A tyrosine on one of the target's helices is the most distinctive residue of this binding site, which also presents methionines, a proline-bearing loop and many acidic side chains. The target is a putative AIM2 family protein from Smittium, and the binder is a 69-residue minibinder.

Target sequence: MESENVTLASACCNRPPAVIEYTPKGEMFHLKNGLRCYITGSKDSKAAIIHSYDIFNYHPNAFHAADIFADAGFRVIMPDMFRDHPVRMEMMGDRQKIMDRLNAVGTFDNLYDDYKAVKEYLVKDEGFDKLLLAGHCWGSCMSMRFSAHDADFLGAALFHPSLVNSADFYNIQCPVILQPSMEDPDWSVEYKAITEKPFGKLCYYQRFDDMYHGWTSGRGEWYDPYIKKRADEAFANAIRGFNRILDARS

Starting binder sequence: VDEKIFETFYKMRAIKAARLKHPGDMTPEDFNQKQYDVVMDLLNSPEAAEFTDNQRAFFEHQAELFRPK

Modelled complex:
Amino acid sequence: MESENVTLASACCNRPPAVIEYTPKGEMFHLKNGLRCYITGSKDSKAAIIHSYDIFNYHPNAFHAADIFADAGFRVIMPDMFRDHPVRMEMMGDRQKIMDRLNAVGTFDNLYDDYKAVKEYLVKDEGFDKLLLAGHCWGSCMSMRFSAHDADFLGAALFHPSLVNSADFYNIQCPVILQPSMEDPDWSVEYKAITEKPFGKLCYYQRFDDMYHGWTSGRGEWYDPYIKKRADEAFANAIRGFNRILDARS
Amino acid sequence: VDEKIFETFYKMRAIKAARLKHPGDMTPEDFNQKQYDVVMDLLNSPEAAEFTDNQRAFFEHQAELFRPK
């Protein structure tokens, strides 16, 4: 049975990315394996975040979100898993084209070696021993699966997850800050199951009942101050959650 | 009320997608009017009595944004 329903297909397929500008604070570089990455924040940060963005990849909002976490005191790396071939505005409304592009990008299992290389860079080249995950939409799926595969991550911020099923939530190995929109499933049952794990008291759940899918990422119309405020609240919740998680380990 | 809000989001984004696919077929004024009508249908519906404070604030903001001049 397909895990996707009409609600998820509509949310993922029909809303175009926002047309907006932002000047990134960080820099682009390549890992030794050739993977292009954006990196921002101080090398002296308290923890490092592997940030997986949505299907629009390096949208201006993606760089802005990474820099928000960096301004909050985190080192942030954002790998180019779409290899400069994201889902494009012209594909909106064409579910098959979007799915074909995502299939070409690959599943988490196909991308694992690249994700492992990103982790190794943070640990071996930059010396971080405290690692976190953050993801939006498709990137939430990647973050959840990375946590399921690798117990070293201390926490995961999950914004409006897409392309996920209940098992993805049950397999997470770290506290979550889980924030779906009104257009995403209510994950409260799956969230409750996560809170029954030993780390459950560190978790946070807030469904934004006034926001559309993607308001914290490439679909975020942040030139509208109401939408920007609600996106900033979601980022603040994630930052507060990360700080709580880090404090619990000290 | 959740179903009515979902329908409203769907209609609003369908109008955006249609304008994107055929940009010459819909003036900015036509776009605003179509968005306004969808939002006002929601705000005037019985379901609006059940809105949370955030839902009401957002959809009233959307109505004002698209209000015909």
């Amino acid at each position: 049975m397909e895990s996707e329903n009409v609600t998820l297909a509509s949310a993922c397929c029909n809303r175009p990315p926002a047309v907006i500008e932002y000047t990134p604070k960080g820099e682009m570089f390549h890992l030794k394996n050739g993977l292009r990455c954006y990196i921002t924040g101080s090398k002296d940060s308290k923890a490092a975040i592997i940030h997986s963005y949505d299907i629009f990849n390096y949208h201006p909002n993606a760089f802005h979100a990474a820099d928000i976490f960096a301004d909050a005191g985190f080192r942030v790396i954002m790998p180019d898993m779409f290899r400069d071939h994201p889902v494009r505005m012209e594909m909106m409304g064409d579910r098959q084209k979007i799915m074909d592009r995502l299939n070409a990008v690959g599943t988490f299992d196909n991308l694992y070696d690249d994700y492992k290389a990103v982790k190794e860079y943070l640990v071996k080249d930059e010396g971080f021993d405290k690692l976190l995950l953050a993801g939006h939409c498709w990137g939430s799926c990647m973050s959840m699966r990375f946590s399921a595969h690798d117990a070293d991550f201390l926490g995961a911020a999950l914004f409006h997850p897409s392309l996920v099923n209940s098992a993805d939530f049950y397999n997470i190995q770290c506290p979550v800050i889980l924030q779906p929109s009104m257009e995403d499933p209510d994950w409260s049952v799956e969230y409750k199951a996560i809170t029954e794990k030993p780390f459950g008291k560190l978790c946070y759940y807030q469904r934004f009942d006034d926001m559309y899918h993607g308001w914290t990422s490439g679909r975020g119309e942040w030139y509208d101050p109401y939408i920007k405020k609600r996106a900033d609240e979601a980022f603040a919740n994630a930052i507060r959650g990360f700080n709580r998680i880090l404090d619990a380990r000290s | 009320v959740d179903e009515k809000i979902f329908e409203t989001f769907y209609k609003m984004r369908a109008i955006k997608a249609a304008r994107l696919k055929h940009p010459g077929d819909m003036t900015p004024e036509d776009f605003n009017q179509k968005q306004y009508d969808v939002v006002m249908d929601l705000l005037n519906s019985p379901e609006a009595a059940e809105f949370t404070d955030n839902q009401r604030a957002f959809f009233e903001h959307q109505a004002e944004l698209f209000r015909p001049k």

In the starting design, binder helix 4 lies against that tyrosine, Y226, while helix 1 runs from target M182 and E183 toward R15 and P16. All structures are computed, and the outcomes are judged from their modelled interfaces, with nothing measured. Each variant is made from the running best and compared with it.

## Positions 55 and 58

Q55->H/F58->N is predicted to impair binding severely. On binder helix 4, Q55 hydrogen-bonds to the backbone of target D209, and F58 rests against target M211, Y226 and I227. The variant cannot be placed reliably on the target. A small polar asparagine probably suits that hydrophobic patch poorly, but its effect cannot be separated from that of the histidine.

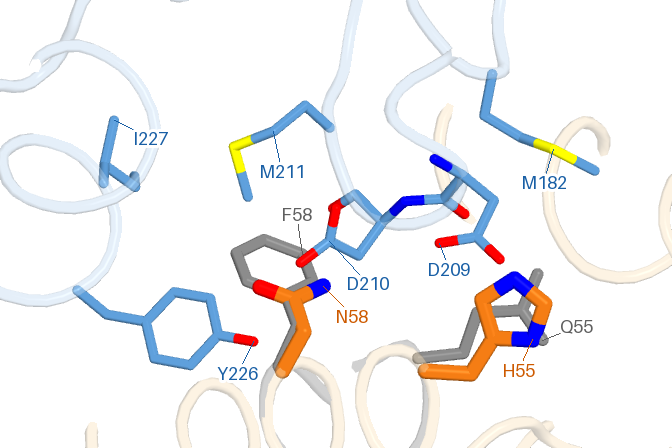
Q55->H/F58->N is overlaid on the earlier pose, with old side chains in gray, new ones in orange and target residues, including D209, M211, Y226 and I227, in blue. Dashes in these pictures mark polar contacts in a single prediction; some don't hold up in repeat predictions, and the text doesn't count them.

## Position 62

The predicted effect of Q62->E is negative. Binder Q62, on helix 4, only grazes target D224, and the glutamate variant has no dependable pose. The change preserves shape while adding a negative charge, so repulsion from the aspartate is a likely cause.

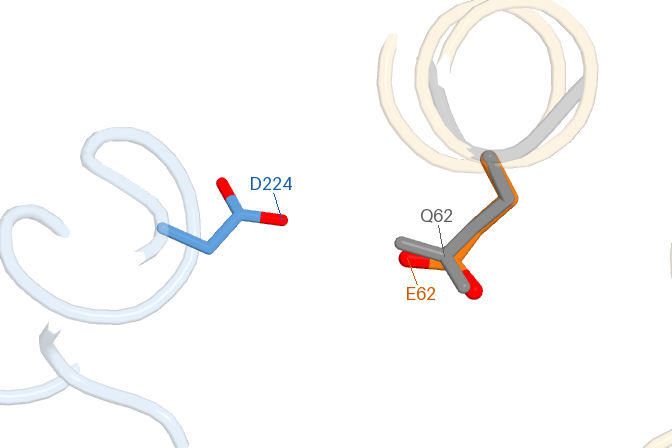
Q62->E is shown on the earlier pose beside target D224.

## Position 6

F6->Y is computed to be favorable, and this variant becomes the running best. On binder helix 1, F6 touches target T7 and E183, whereas Y6 retains only the E183 contact. A hydroxyl may suit these polar surroundings, but the contacts do not explain the gain.

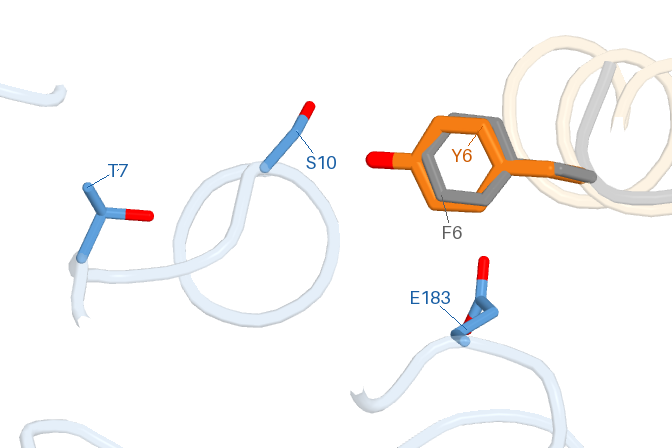
F6->Y is shown with target T7, S10 and E183.

## Position 10

For Y10->D, the predicted effect is strongly negative. In the running best, binder Y10 lightly brushes target S10, N14 and E183; with aspartate there, the model finds no convincing placement. Since the old contacts are slight, bringing an acid near target E183 may matter more than losing the ring.

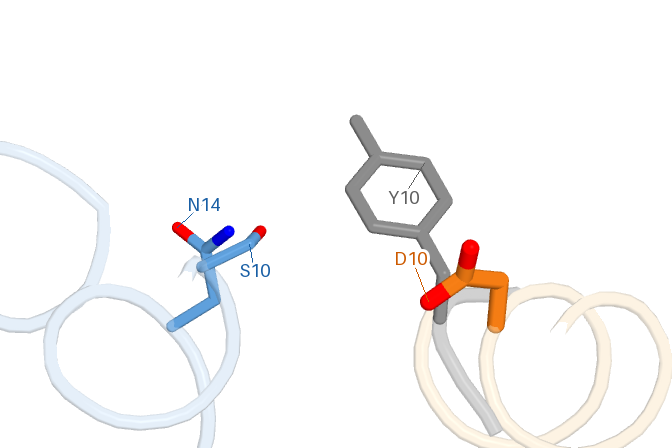
Y10->D is shown with target S10 and N14.

## Position 9

F9->I is computed to be highly unfavorable. Binder F9 reaches from helix 1 to target M182, E183, M211 and Y212, and the variant yields no reliable complex. Isoleucine is also hydrophobic, which suggests that this site needs the reach or flat face of the ring as well.

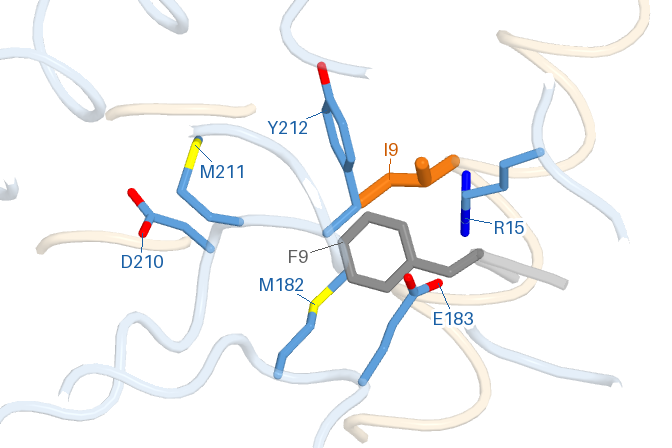
F9->I is shown among target M182, E183, M211 and Y212.

## Positions 6 and 10

Y6->F/Y10->D is predicted to impair binding. The restored F6 still touches target E183, but binder D10 now sits close to that same acid. Elsewhere, binder R13 approaches the like-charged target R15, I5 loses contact with target M182, and F9 loses target M182 and M211. The pose supports the idea of repulsion at position 10, although it does not explain why the penalty is milder than for Y10->D alone.

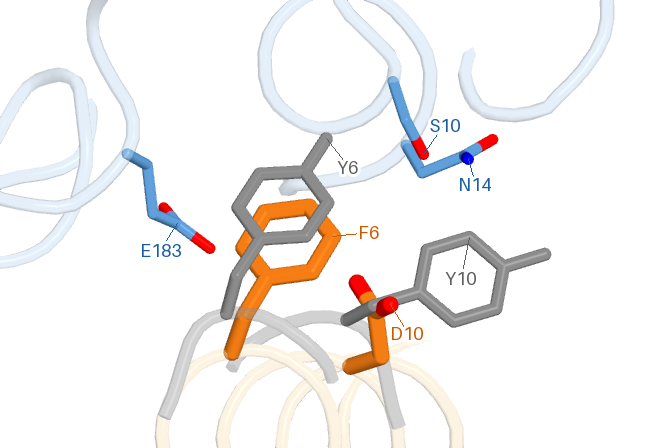
Y6->F/Y10->D is shown with target S10, N14 and E183.

## Position 9 revisited

The predicted effect of F9->N is negative and large. No trustworthy pose emerges once the binder's ring is taken away from target M182, E183, M211 and Y212. Asparagine is polar and isoleucine is not, but both are smaller than phenylalanine, so their shared problem may be a failure to fill this site.

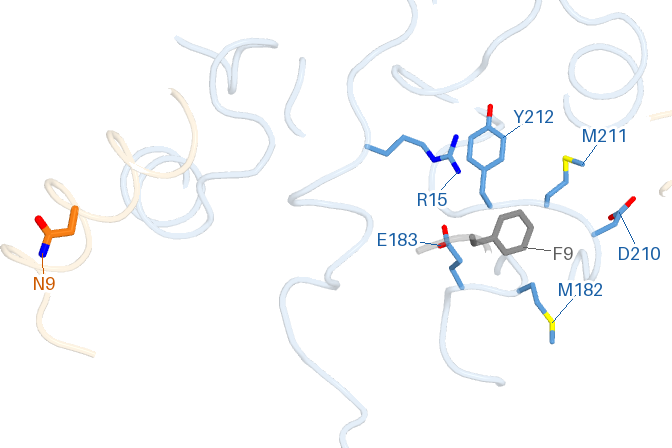
F9->N is overlaid on the earlier pose near target M182, E183, M211 and Y212.

## Positions 57 and 58

A57->F/F58->I is computed to be very unfavorable. Both original residues contact target Y226, and F58 also meets target D210, M211 and I227. The variant's placement is uncertain. A ring at position 57 could crowd the tyrosine, while isoleucine at 58 could leave the patch partly uncovered; either or both may be responsible.

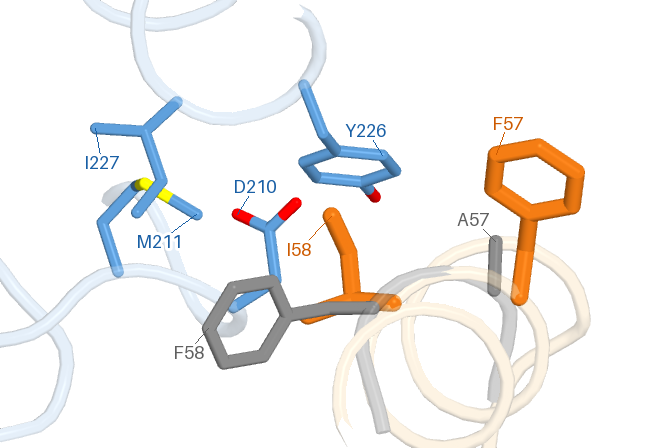
A57->F/F58->I is drawn on the earlier pose with target D210, M211, Y226 and I227.

## Positions 9 and 61

F9->I/H61->N is predicted to impair binding greatly. Besides the F9 ring, the variant removes binder H61, which hydrogen-bonds to target D224 and lies against Y226. No dependable complex results. Because F9->I alone already carries a large penalty, this variant says little about position 61.

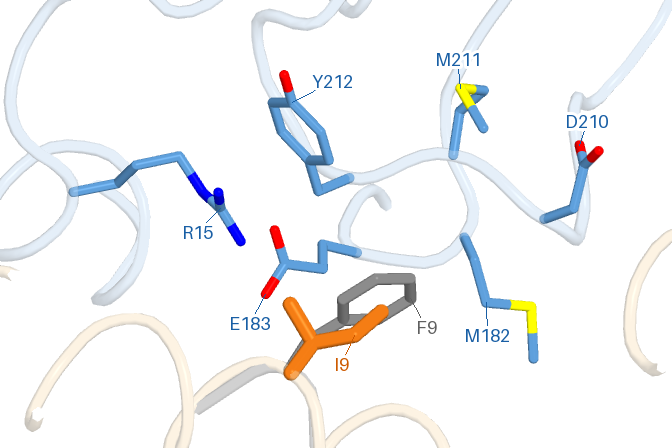
The F9->I change is overlaid on the earlier pose beside target E183, M211 and Y212.

## Positions 5 and 52

I5->D/T52->V has a strongly negative predicted effect. Binder I5 leans on target M182, while T52, in a binder loop, hydrogen-bonds to target D209. The model cannot settle on a pose for the variant. Aspartate puts a charge beside a methionine, and valine lacks threonine's hydroxyl, so each change offers a plausible cause.

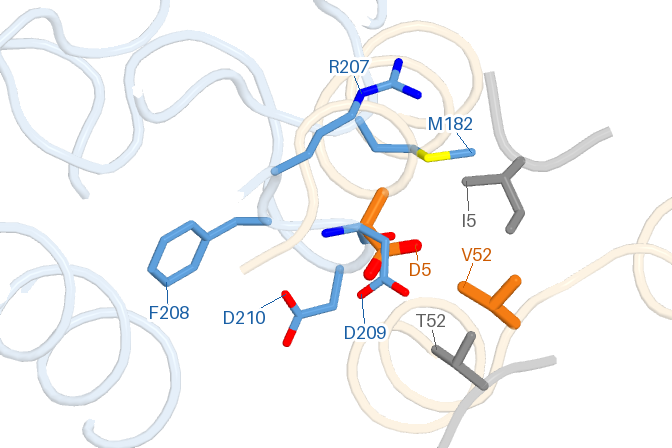
I5->D/T52->V is shown on the earlier pose with target M182, R207, D209 and D210.

## Positions 5 and 6

I5->L/Y6->E is computed to be highly unfavorable. In the running best, I5 touches target M182 and Y6 touches target E183; the variant has no reliable placement. Leucine is a conservative replacement, so a glutamate facing E183 is the more obvious suspect, although neither change is tested alone.

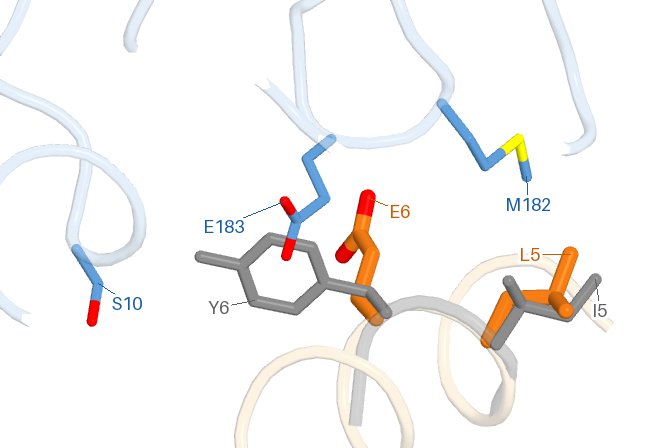
I5->L/Y6->E is overlaid on the earlier pose near target S10, M182 and E183.

## Position 16

K16->N is predicted to impair binding sharply. Binder K16, on helix 1, forms a salt bridge with target E221 and lies against P16, though it is also near the positive R15. The asparagine variant cannot be positioned with confidence. The lysine's reach and charge pairing apparently outweigh any repulsion from the arginine.

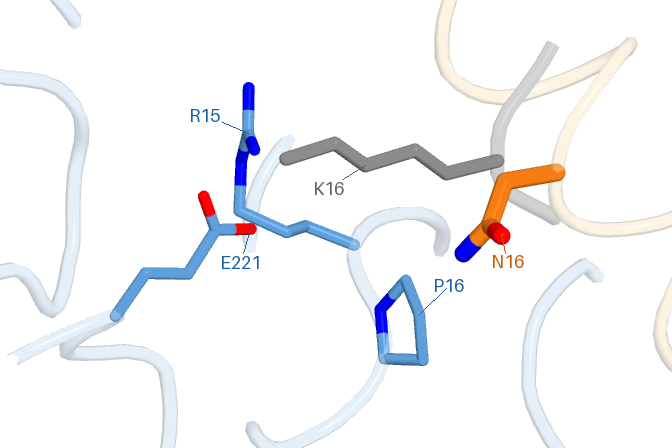
K16->N is shown with target R15, P16 and E221.

## Position 2

For D2->V, the predicted effect is negative. Near the start of binder helix 1, both aspartate and valine touch target M182, so the more hydrophobic residue gains no new partner. Binder R13 also comes close to the like-charged target R15. That may contribute, but the local contacts do not account for the result.

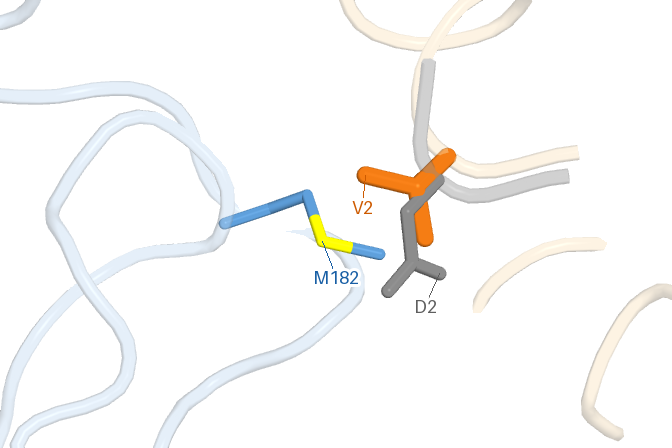
D2->V is shown beside target M182.

## Positions 6 and 20

Y6->F/L20->N is computed to be very unfavorable. Binder Y6 contacts target E183, and L20, farther along helix 1, nestles against target M89 and M92. The variant gives no convincing pose. Y6->F alone would simply restore the starting design, a smaller setback, so the additional penalty probably comes from placing a polar amide against the methionines.

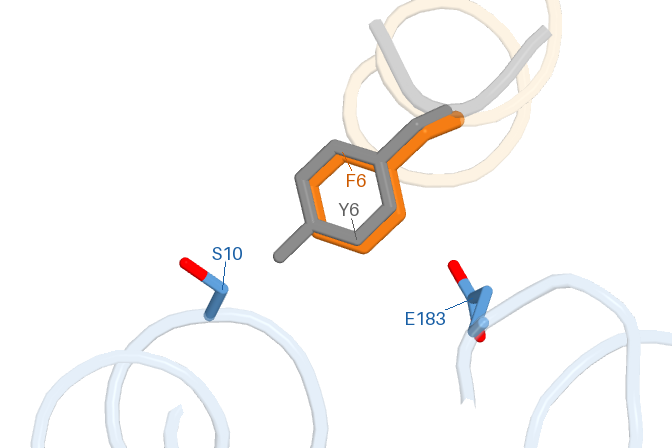
The Y6->F change is shown with target S10 and E183.

## Positions 10 and 13

Y10->D/R13->F is predicted to improve binding greatly, and both changes join Y6 in the running best. Binder R13 had a salt bridge with target E183 and a hydrogen bond to S10; F13 instead lies against target R15 and Y212. Binder D10 replaces the tyrosine's faint contacts with a salt bridge to target R15, although it remains near E183. Binder Y6 also gains a hydrogen bond to the backbone of target M182, while D2, K16 and Q55 give up some packing.

Y10->D alone is strongly unfavorable in the same background, so its value depends on position 13. Removing the binder's arginine plausibly lets target R15 settle against the new ring and pair with the aspartate. R13->F is not tested by itself, so the aspartate's share of the gain is unknown.

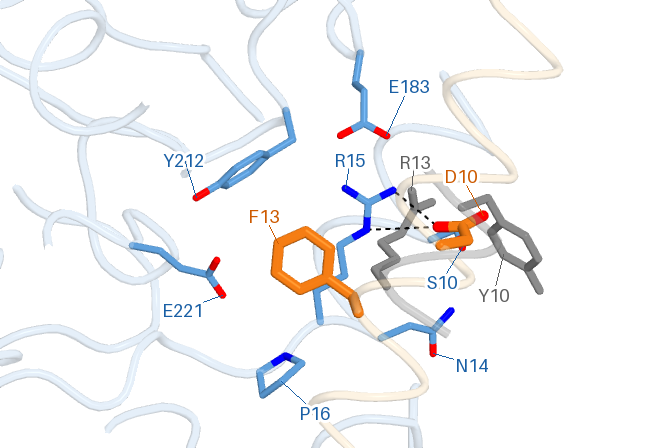
Y10->D/R13->F is shown with target S10, R15, E183 and Y212.

## Positions 2 and 65

The predicted effect of D2->R/L65->K is positive, and both changes are kept. Binder D2 and L65 make only glancing contact with target M182 and D224, respectively. R2 hydrogen-bonds to the backbone of target M182, E183 and D184, despite the nearby positive R207, and K65 on helix 4 forms a salt bridge with target D224. Long basic side chains appear to suit these acidic loops, but neither change can be credited alone.

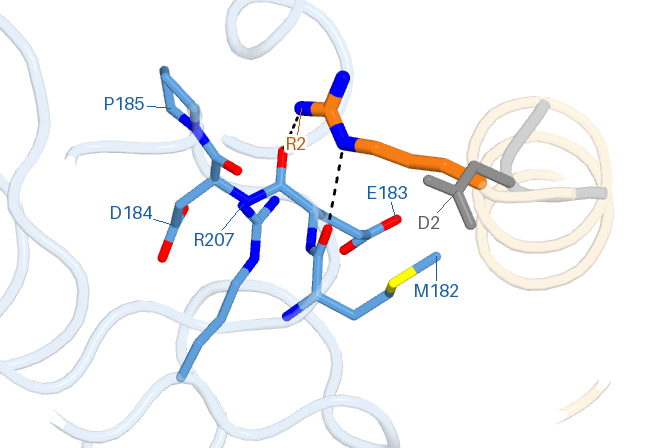
The D2->R change is shown with target M182, E183, D184 and R207.

## The final design and the target's preferences

The best design overall carries D2->R/F6->Y/Y10->D/R13->F/L65->K. Its predicted binding is far better than that of the starting design, and its interface is modelled with confidence.

Final binder sequence: VREKIYETFDKMFAIKAARLKHPGDMTPEDFNQKQYDVVMDLLNSPEAAEFTDNQRAFFEHQAEKFRPK

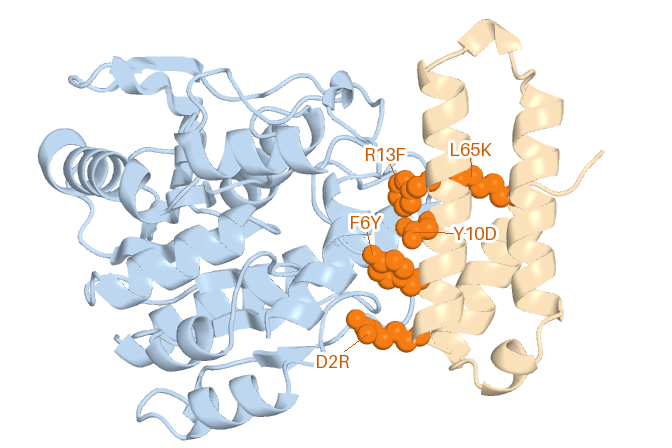
The final complex is shown with the target in pale blue, the binder in pale orange and the side chains that differ from the start as orange spheres.

The predictions favor an aromatic center on the binder: F9 against target M211 and Y212, F13 against R15, P16 and Y212, and F58 against M211, Y226 and I227. The evidence is most direct for F9, since F58 is only changed alongside other residues. Tyrosine is preferred at binder position 6, where it hydrogen-bonds to the backbone of target T7 and A11 in the final model. Hydrophobic I5 and L20 cover target M182 and M89.

Around this center, the predictions favor complementary polar groups: binder K16 for target E221, K65 for D224, R2 for the backbone from M182 to D184, and D10 for R15 when F13 accompanies it. Binder T52 and Q55 hydrogen-bond to target D209, and H61 and Q62 to D224, though only Q62 is tested singly. The changes to avoid, by these predictions, are smaller side chains at the aromatic positions, polar ones against the methionines, loss of the lysine at position 16, and acids near target E183 or D224 without a positive partner.